The binder covers a surface of the target made of an exposed β-strand and a neighbouring group of helices. The target is an IrrE N-terminal-like domain-containing protein from Commensalibacter communis, possibly just one domain of it, and the binder is a 68-residue minibinder. All structures and binding changes described here come from computation, and none from measurement.

Target sequence: MYSDRSITDNEHSVVFINKNLYGNAEDIVTALAHELGHIFHPTKSRRDVFNGEAYATINNIKIINEINKTGCYKIGVTAGKKTAVLYSQAYDKMLKTGNILQALKTIGHVYKCYETTNMGISYAEYYHADTSDCKK

Starting binder: MSKLKRVIVVVPSDADPSDLDKIIRLIKEVYDFLKKNNEDIESVKLKIYETDDYIIFELIIRRKRRRR

This is the structural model for those sequences.
Amino acid sequence: MYSDRSITDNEHSVVFINKNLYGNAEDIVTALAHELGHIFHPTKSRRDVFNGEAYATINNIKIINEINKTGCYKIGVTAGKKTAVLYSQAYDKMLKTGNILQALKTIGHVYKCYETTNMGISYAEYYHADTSDCKK
Amino acid sequence: MSKLKRVIVVVPSDADPSDLDKIIRLIKEVYDFLKKNNEDIESVKLKIYETDDYIIFELIIRRKRRRR
Repeated sequence: MYSDRSITDNEHSVVFINKNLYGNAEDIVTALAHELGHIFHPTKSRRDVFNGEAYATINNIKIINEINKTGCYKIGVTAGKKTAVLYSQAYDKMLKTGNILQALKTIGHVYKCYETTNMGISYAEYYHADTSDCKK
Repeated sequence: MSKLKRVIVVVPSDADPSDLDKIIRLIKEVYDFLKKNNEDIESVKLKIYETDDYIIFELIIRRKRRRR
């Protein structure tokens, strides 16, 4: 089903988003905005994965906020309903305080503890991260 | 070494026309956003093409060099 990603050009990176996985245009676009965040802030190692996802989430919110300013669209961040609220609150606090490190910590923690993989386990479990700070 | 990044969106060719129109519009909004952001981006191009089974949207992003 997925297209071949073999590429003859040695100087590029490829990020693939398949509509069949997301089901509508808003989901595709918010996923695109998230993946663009990884292009701008690549994850350096598996140890940095939650920080990398936090950067991607910040970029996601930045892009969709600009699109939503047009008044023509109402696009949400790539997240579950509860986690989306927490990400948006952390983003807004970041804008007011200038404290990006706290936003990264907050968003990374939510991603670690409350987002799940396609296999139904938390990202903390998938990456074998310490879950002692993940509540109930 | 690598300053060129590609993001690819793949949509089935048999997608509903109204969904496809909305996808095109929204991808163009992202493209327009990237064109306005010149701090880290030297250029961005949007290519749209078809294969037998898919319509393919390709955002091609060249990042600025950060070395002094």

At the start, the binder's first strand pairs with the target's strand through backbone hydrogen bonds from Ser13 to Lys19. Its first helix lies across target Ala25, Val29, Leu32 and Ile67, and its third strand reaches target Ile39 and Phe40. Each mutant is built from and compared with the parent, the best design so far. All substitutions are in the binder.

## Mutant 1

Valine 9 to tyrosine alters a strand residue resting on target Ile28. In the helix, lysine 22 to glutamate reverses a charge paired with target Glu26, and glutamate 29 to glutamine neutralizes a side chain lying against target Ile67 and Tyr73.

Predicted affinity is far lower, and the starting design remains the parent. No reliable pose emerges. Repulsion from target Glu26 or crowding by the tyrosine could be responsible.

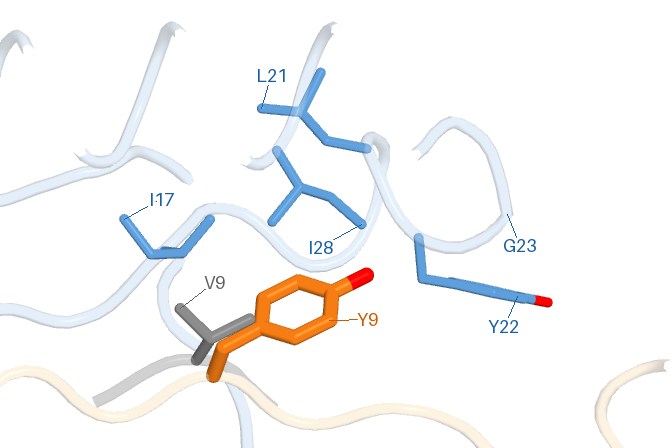
Valine 9 to tyrosine near target Ile17 and Ile28, with the old side chain gray, the new one orange and target residues blue. The close-ups each come from a single predicted structure, whose polar contacts are dashed; only those that persist from model to model count as bonds in the text.

## Mutant 2

This mutant combines valine 11 to leucine, leucine 26 to serine and glutamate 29 to alanine. The valine touches target Lys19, the leucine sits among target Ala25, Val29, Tyr73 and Ile75, and the glutamate meets target Ile67 and Tyr73.

It scores above the parent and replaces it. Binder Leu11 grazes target Ile28, Ser26 keeps target Val29, and Ala29 brushes target Glu66 and Thr70. The pose shifts, moving binder Lys22 from target Glu26 to Cys72 and bringing binder Asp19 onto target Ala25. Smaller side chains may let the helix settle differently, though no substitution is tested alone.

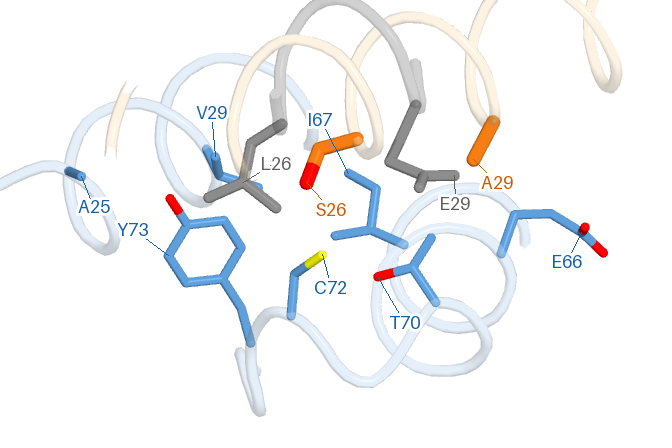
Leucine 26 to serine and glutamate 29 to alanine, with target Val29, Ile67 and Tyr73.

## Mutant 3

Leucine 4 to isoleucine changes a strand residue against target His12. Leucine 11 to valine and serine 26 to leucine restore the starting residues beside target Ile28 and Val29, respectively.

The mutant is inferior by the score and is set aside. Binder Ile4 forms backbone bonds with target Glu11 and His12, while Val11 has no stable partner. Binder Leu26 recovers its hydrophobic contacts and Lys22 its salt bridge, but the helix loses contacts with target Thr70 and Cys72. Filling the space at 26 is apparently not enough, and the helix's placement may matter more.

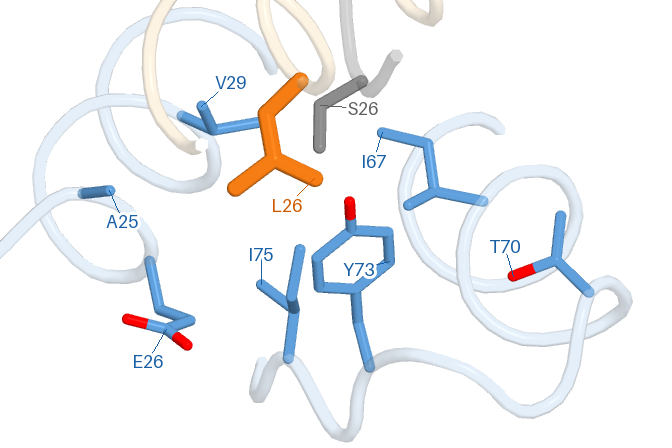
Serine 26 to leucine among target Ala25, Val29, Tyr73 and Ile75.

## Mutant 4

Isoleucine 8 to tyrosine changes a paired strand residue lying on target Phe16. Aspartate 16 to serine affects a loop with no lasting contact there, and phenylalanine 33 to arginine replaces a ring against target Lys62, Ile63 and Glu66.

This design scores far below the parent, which stays. Its pose is uncertain. One plausible cost is trading a nonpolar ring for a positive charge beside target Ile63 and Lys62.

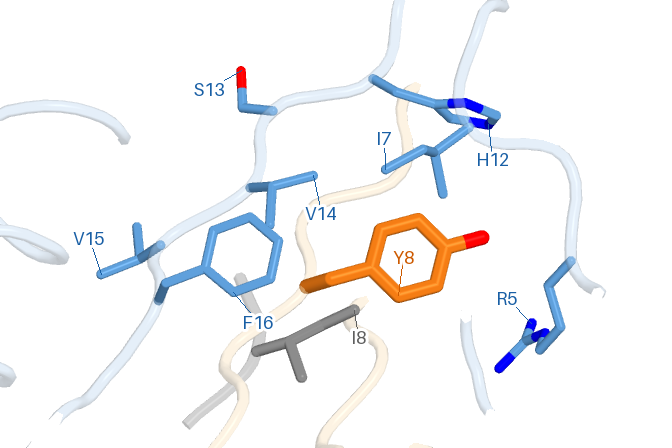
Isoleucine 8 to tyrosine beside target Val14, Val15 and Phe16.

## Mutant 5

The substitutions are valine 10 to isoleucine, alanine 15 to aspartate and aspartate 19 to glutamate. The valine touches target Tyr2 and pairs with target Ile17, the alanine has no steady partner, and the aspartate rests on target Ala25.

Predicted affinity is essentially unchanged, so the parent is kept. Binder Ile10 pairs with target Ile17 and Lys19 and touches Asn18. Binder Asp15 makes a salt bridge to target Lys19, and Glu19 stays on target Ala25. Binder Lys5 loses its hydrogen bond to target Ser13, so gains and losses may cancel.

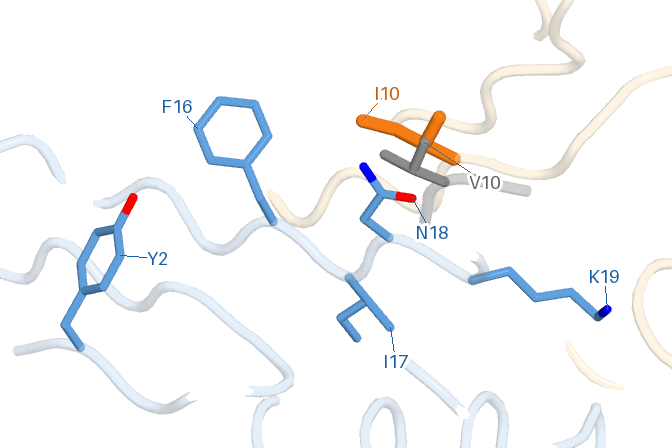
Valine 10 to isoleucine beside target Ile17, Asn18 and Lys19.

## Mutant 6

Lysine 5 to phenylalanine replaces a residue that hydrogen-bonds to target Ser13 and touches Ile39. Arginine 25 to serine shortens one reaching target Cys72 and the Thr70 backbone. Aspartate 40 to tyrosine changes a loop contact with target Phe40 and Tyr55.

Predicted affinity is lower, and none of these is retained. Binder Tyr40 preserves the old contacts, but Phe5 keeps only target Ile39, and Ser25 hardly reaches target Thr70 or Cys72. The lost contacts at 5 and 25 are the likelier causes.

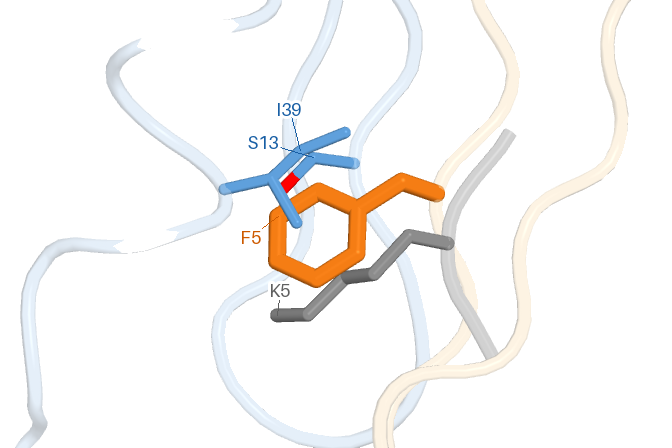
Lysine 5 to phenylalanine with target Ser13 and Ile39.

## Mutant 7

Valine 10 to isoleucine, at the pairing with target Ile17, now comes with aspartate 16 to proline, in the loop clear of the target, and serine 26 to phenylalanine, over target Val29.

By the score this mutant is greatly inferior, and it is dropped. The complex cannot be placed with confidence. Since the isoleucine was tolerated in mutant 5, suspicion falls on proline restricting the loop or phenylalanine crowding the helix interface.

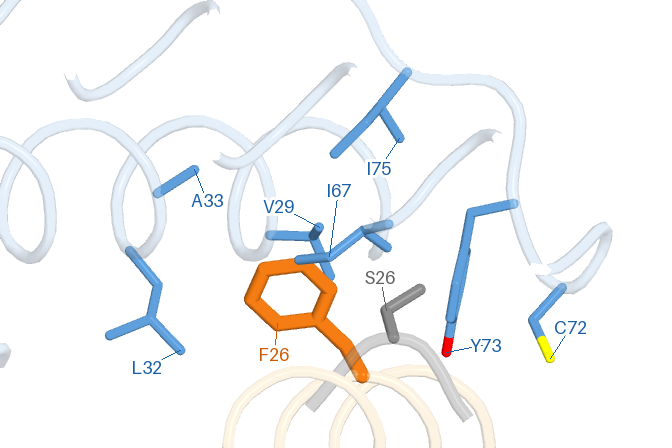
Serine 26 to phenylalanine near target Val29, Ile67 and Tyr73.

## Mutant 8

Valine 7 to isoleucine enlarges a strand residue on target Leu36. Leucine 34 to tyrosine and isoleucine 41 to asparagine both change side chains touching target Phe40.

The parent stands, as predicted affinity falls sharply. No dependable pose is found. Adding polar groups around target Phe40 may spoil a hydrophobic patch or the binder's own packing.

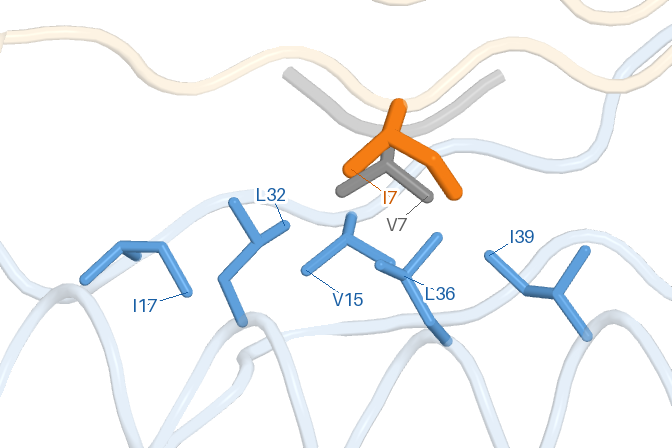
Valine 7 to isoleucine among target Val15, Leu32 and Leu36.

## Mutant 9

The helix takes aspartate 19 to glutamate, alanine 29 to glycine and valine 30 to isoleucine. The aspartate touches target Ala25, the alanine skims target Glu66 and Thr70, and the valine sits on target Leu36 and Ile67.

The mutant scores well below the parent and is discarded, with no convincing pose. The glutamate was tolerated in mutant 5, so glycine may be destabilizing the helix, or isoleucine overfilling a snug site.

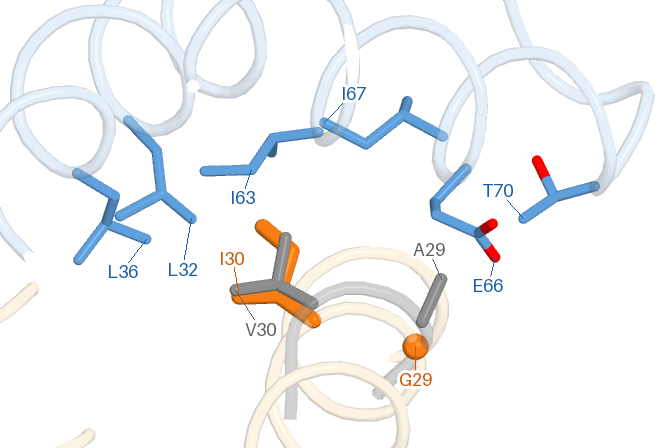
Valine 30 to isoleucine and alanine 29 to glycine, with target Leu36, Glu66, Ile67 and Thr70.

## Mutant 10

Lysine 5 to tyrosine changes the contact with target Ser13 and Ile39, and isoleucine 8 to phenylalanine changes the one with target Phe16. Alanine 15 to aspartate adds a charge at a loop position without a stable partner.

Predicted affinity is higher, and this becomes the parent. Binder Tyr5 lies on target Ser13 and Ile39, without the old hydrogen bond. Binder Phe8 covers target Val14 as well as Phe16 and keeps the strand pairing, while Asp15 forms a salt bridge with target Lys19. That bridge brought no net gain in mutant 5, which suggests the rings contribute, perhaps by covering more of the target's strand.

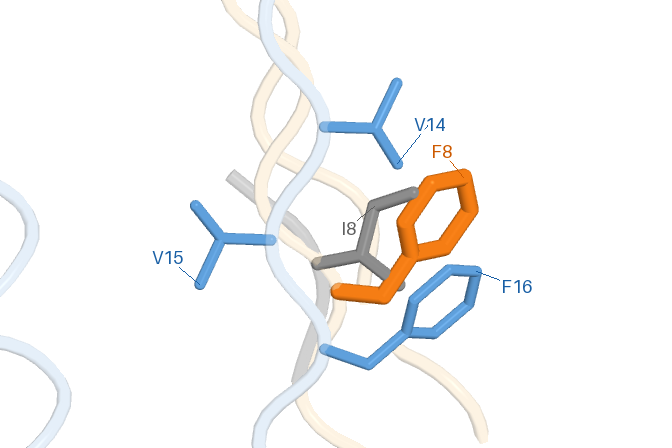
Isoleucine 8 to phenylalanine against target Val14 and Phe16.

## Mutant 11

Lysine 3 to asparagine changes a residue skimming target Asp9 through Ser13. Phenylalanine 33 to tyrosine adds a hydroxyl beside target Lys62, Ile63 and Glu66, and isoleucine 41 to valine trims a light contact with target Ile39 and Phe40.

The mutant scores about level with the parent, which is retained. Binder Asn3 makes no lasting contact, Tyr33 keeps the same partners, and Val41 rests on target Phe40. Despite small contact changes elsewhere, either ring seems acceptable at 33.

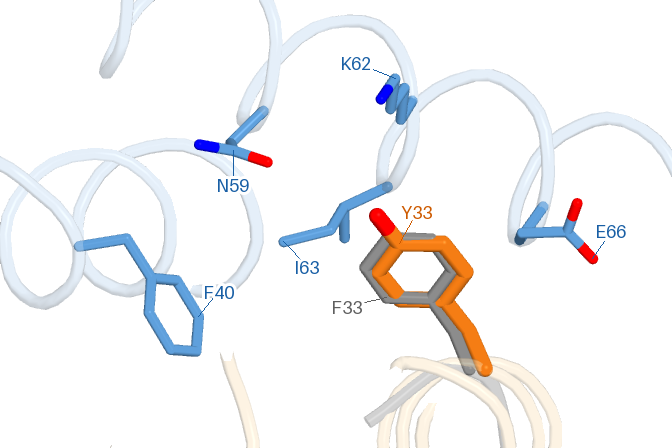
Phenylalanine 33 to tyrosine with target Lys62, Ile63 and Glu66.

## Mutant 12

Here the substitutions are lysine 22 to glutamine, arginine 25 to lysine and arginine 63 to serine. Both helix residues touch target Cys72, and the lysine also meets target Tyr73. Binder Arg63 lies on target Phe40 and hydrogen-bonds to the backbone of target Ile39 and His41.

Predicted affinity is much lower, leaving the parent in place. The pose is unresolved. Serine is probably too short to replace the arginine's bonds, though the helix changes may also contribute.

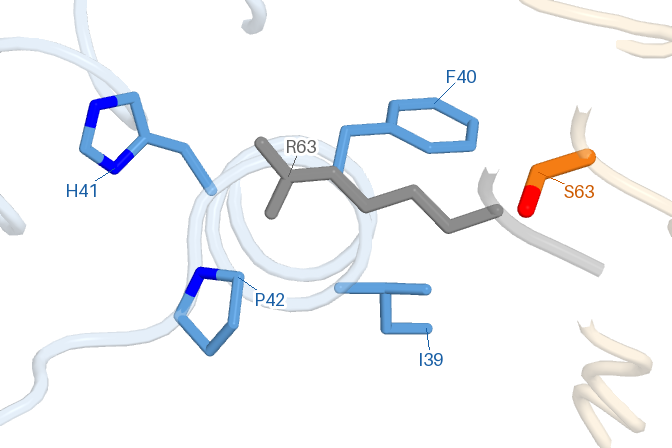
Arginine 63 to serine near target Ile39, Phe40 and His41.

## Mutant 13

Valine 7 to tyrosine enlarges a residue in loose contact with target Val15, Ile17, Leu32 and Leu36. Arginine 63 to phenylalanine changes the partner of target Ile39, Phe40 and His41, and arginine 66 to aspartate reverses a charge against target Lys44.

The result is inferior by the score and is not carried forward. Binder Tyr7 packs broadly and bonds to the backbone of target Glu35. Binder Phe63 touches target Ile39 and Phe40 without hydrogen bonds, Asp66 only grazes target Thr43, and Asp40 loses target Tyr55. The extra packing apparently fails to repay the lost polar contacts.

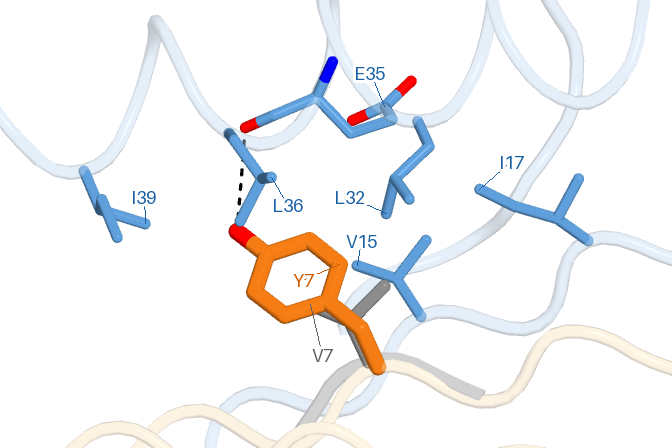
Valine 7 to tyrosine among target Val15, Leu32, Glu35, Leu36 and Ile39.

## Mutant 14

Aspartate 15 to glutamine removes the charge paired with target Lys19. Lysine 22 to methionine changes the contact with target Cys72 and Tyr73, and leucine 59 to tyrosine enlarges a residue just reaching target Leu32.

This mutant scores far below the parent and is rejected. It adopts a different pose, in which binder Tyr59 meets target Leu32 but Gln15 and Met22 have no steady contacts. The tyrosine may push the binder aside, or the lost charges may have helped position it.

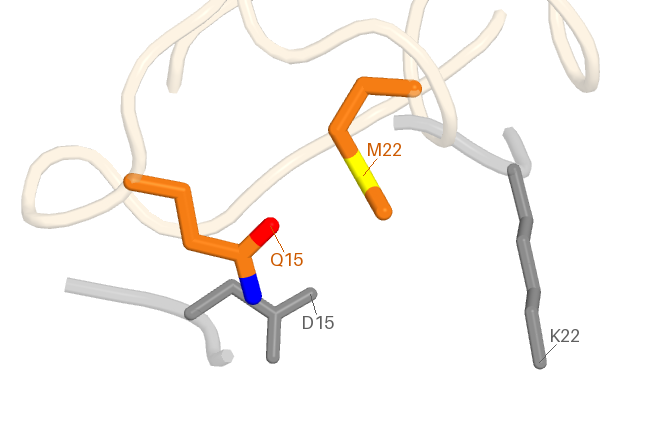
Lysine 22 to methionine and aspartate 15 to glutamine, with the old binder laid onto the new pose and no target residue close enough to draw.

## Mutant 15

Lysine 3 to asparagine, near target Asp9 through Ser13, joins valine 10 to isoleucine, which pairs with target Ile17 and Lys19. Alanine 29 to phenylalanine adds bulk beside target Glu66 and Thr70.

A steep drop in predicted affinity leaves the parent unchanged. Binder Asn3 has no stable contact, and Phe29 lies on target Ile67, Thr70 and Tyr73. The pose shifts, with binder Ile10 now paired to target Val15 and Ile17, and Lys22 leaving target Cys72 and Tyr73. The substitutions at 3 and 10 each appeared in a neutral mutant, so the ring is the likeliest cause of the slipped pairing.

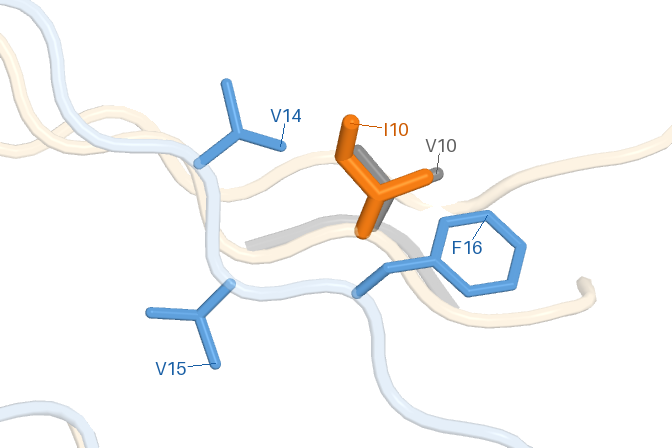
Valine 10 to isoleucine with target Val14, Val15 and Phe16, the old binder laid onto the new pose.

## Mutant 16

Arginine 6 to lysine changes a residue whose backbone pairs with target Ser13 and Val15. Lysine 22 to glutamate reverses the charge beside target Cys72 and Tyr73, and arginine 66 to tryptophan replaces the contact with target Lys44.

The mutant is markedly inferior by the score, and the parent holds. Binder Lys6 only brushes target His12 and Ser13, Glu22 scarcely meets target Ala25, and Trp66 has no stable partner. A lysine can make the same backbone bonds as arginine, so the lost pairing may reflect a wider disturbance, perhaps from the charge reversal at 22.

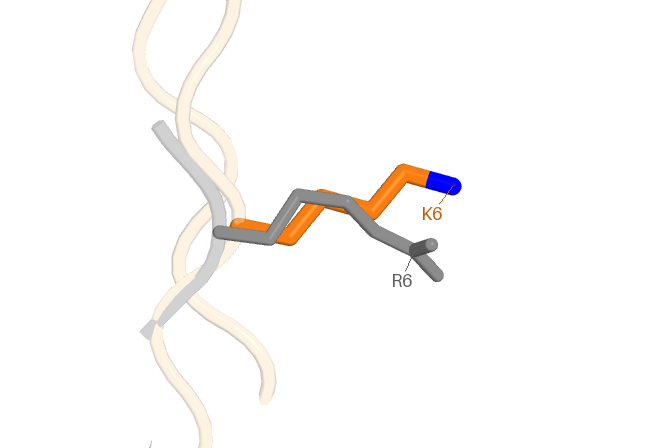
Arginine 6 to lysine, with the old binder laid onto the new pose and no target residue close enough to draw.

## What the predictions favor

The best design is mutant 10, with a confidently modelled interface and a predicted affinity far higher than the starting binder's. It carries Leu11, Ser26 and Ala29 from mutant 2, plus Tyr5, Phe8 and Asp15.

Final binder: MSKLYRVFVVLPSDDDPSDLDKIIRSIKAVYDFLKKNNEDIESVKLKIYETDDYIIFELIIRRKRRRR

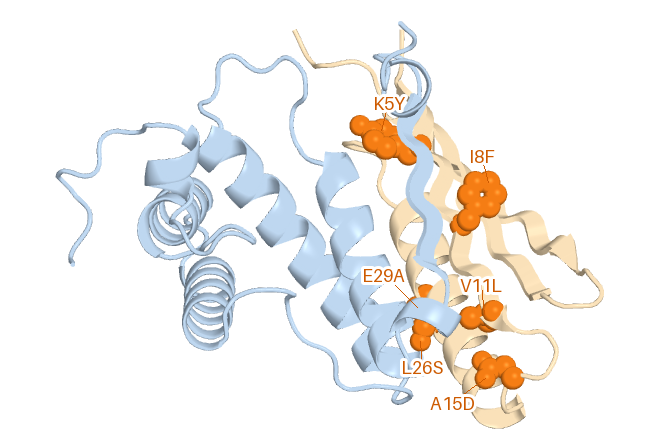
The final complex, with the target pale blue, the binder pale orange and side chains that differ from the start as orange spheres.

The predictions favor a binder strand paired through positions 4, 6, 8 and 10 with target Glu11 through Lys19. The best combination has tyrosine at 5 on target Ser13 and Ile39, phenylalanine at 8 over target Val14 and Phe16, and aspartate at 15 beside target Lys19. Tyrosine at 8 appears only in a poorly scoring mutant.

On the binder helix, they favor small residues at 26 and 29, valine at 30 against target Leu36 and Ile67, and an aromatic ring at 33 against target Ile63. Binder Lys22 and Arg25 cover target Cys72. At the far end, binder Asp40 bonds to target Tyr55, and Arg63 to the backbone around target Phe40.

Every mutant that replaces binder Lys22 or Arg63 scores below its parent, as do those adding bulk to the small residues at 26 or 29, glycine at 29 or tyrosine at 7, 9 or 59. These substitutions always came with others, so each warning is provisional. Overall, the predictions favor preserving strand pairing and helix placement over adding contacts that displace them.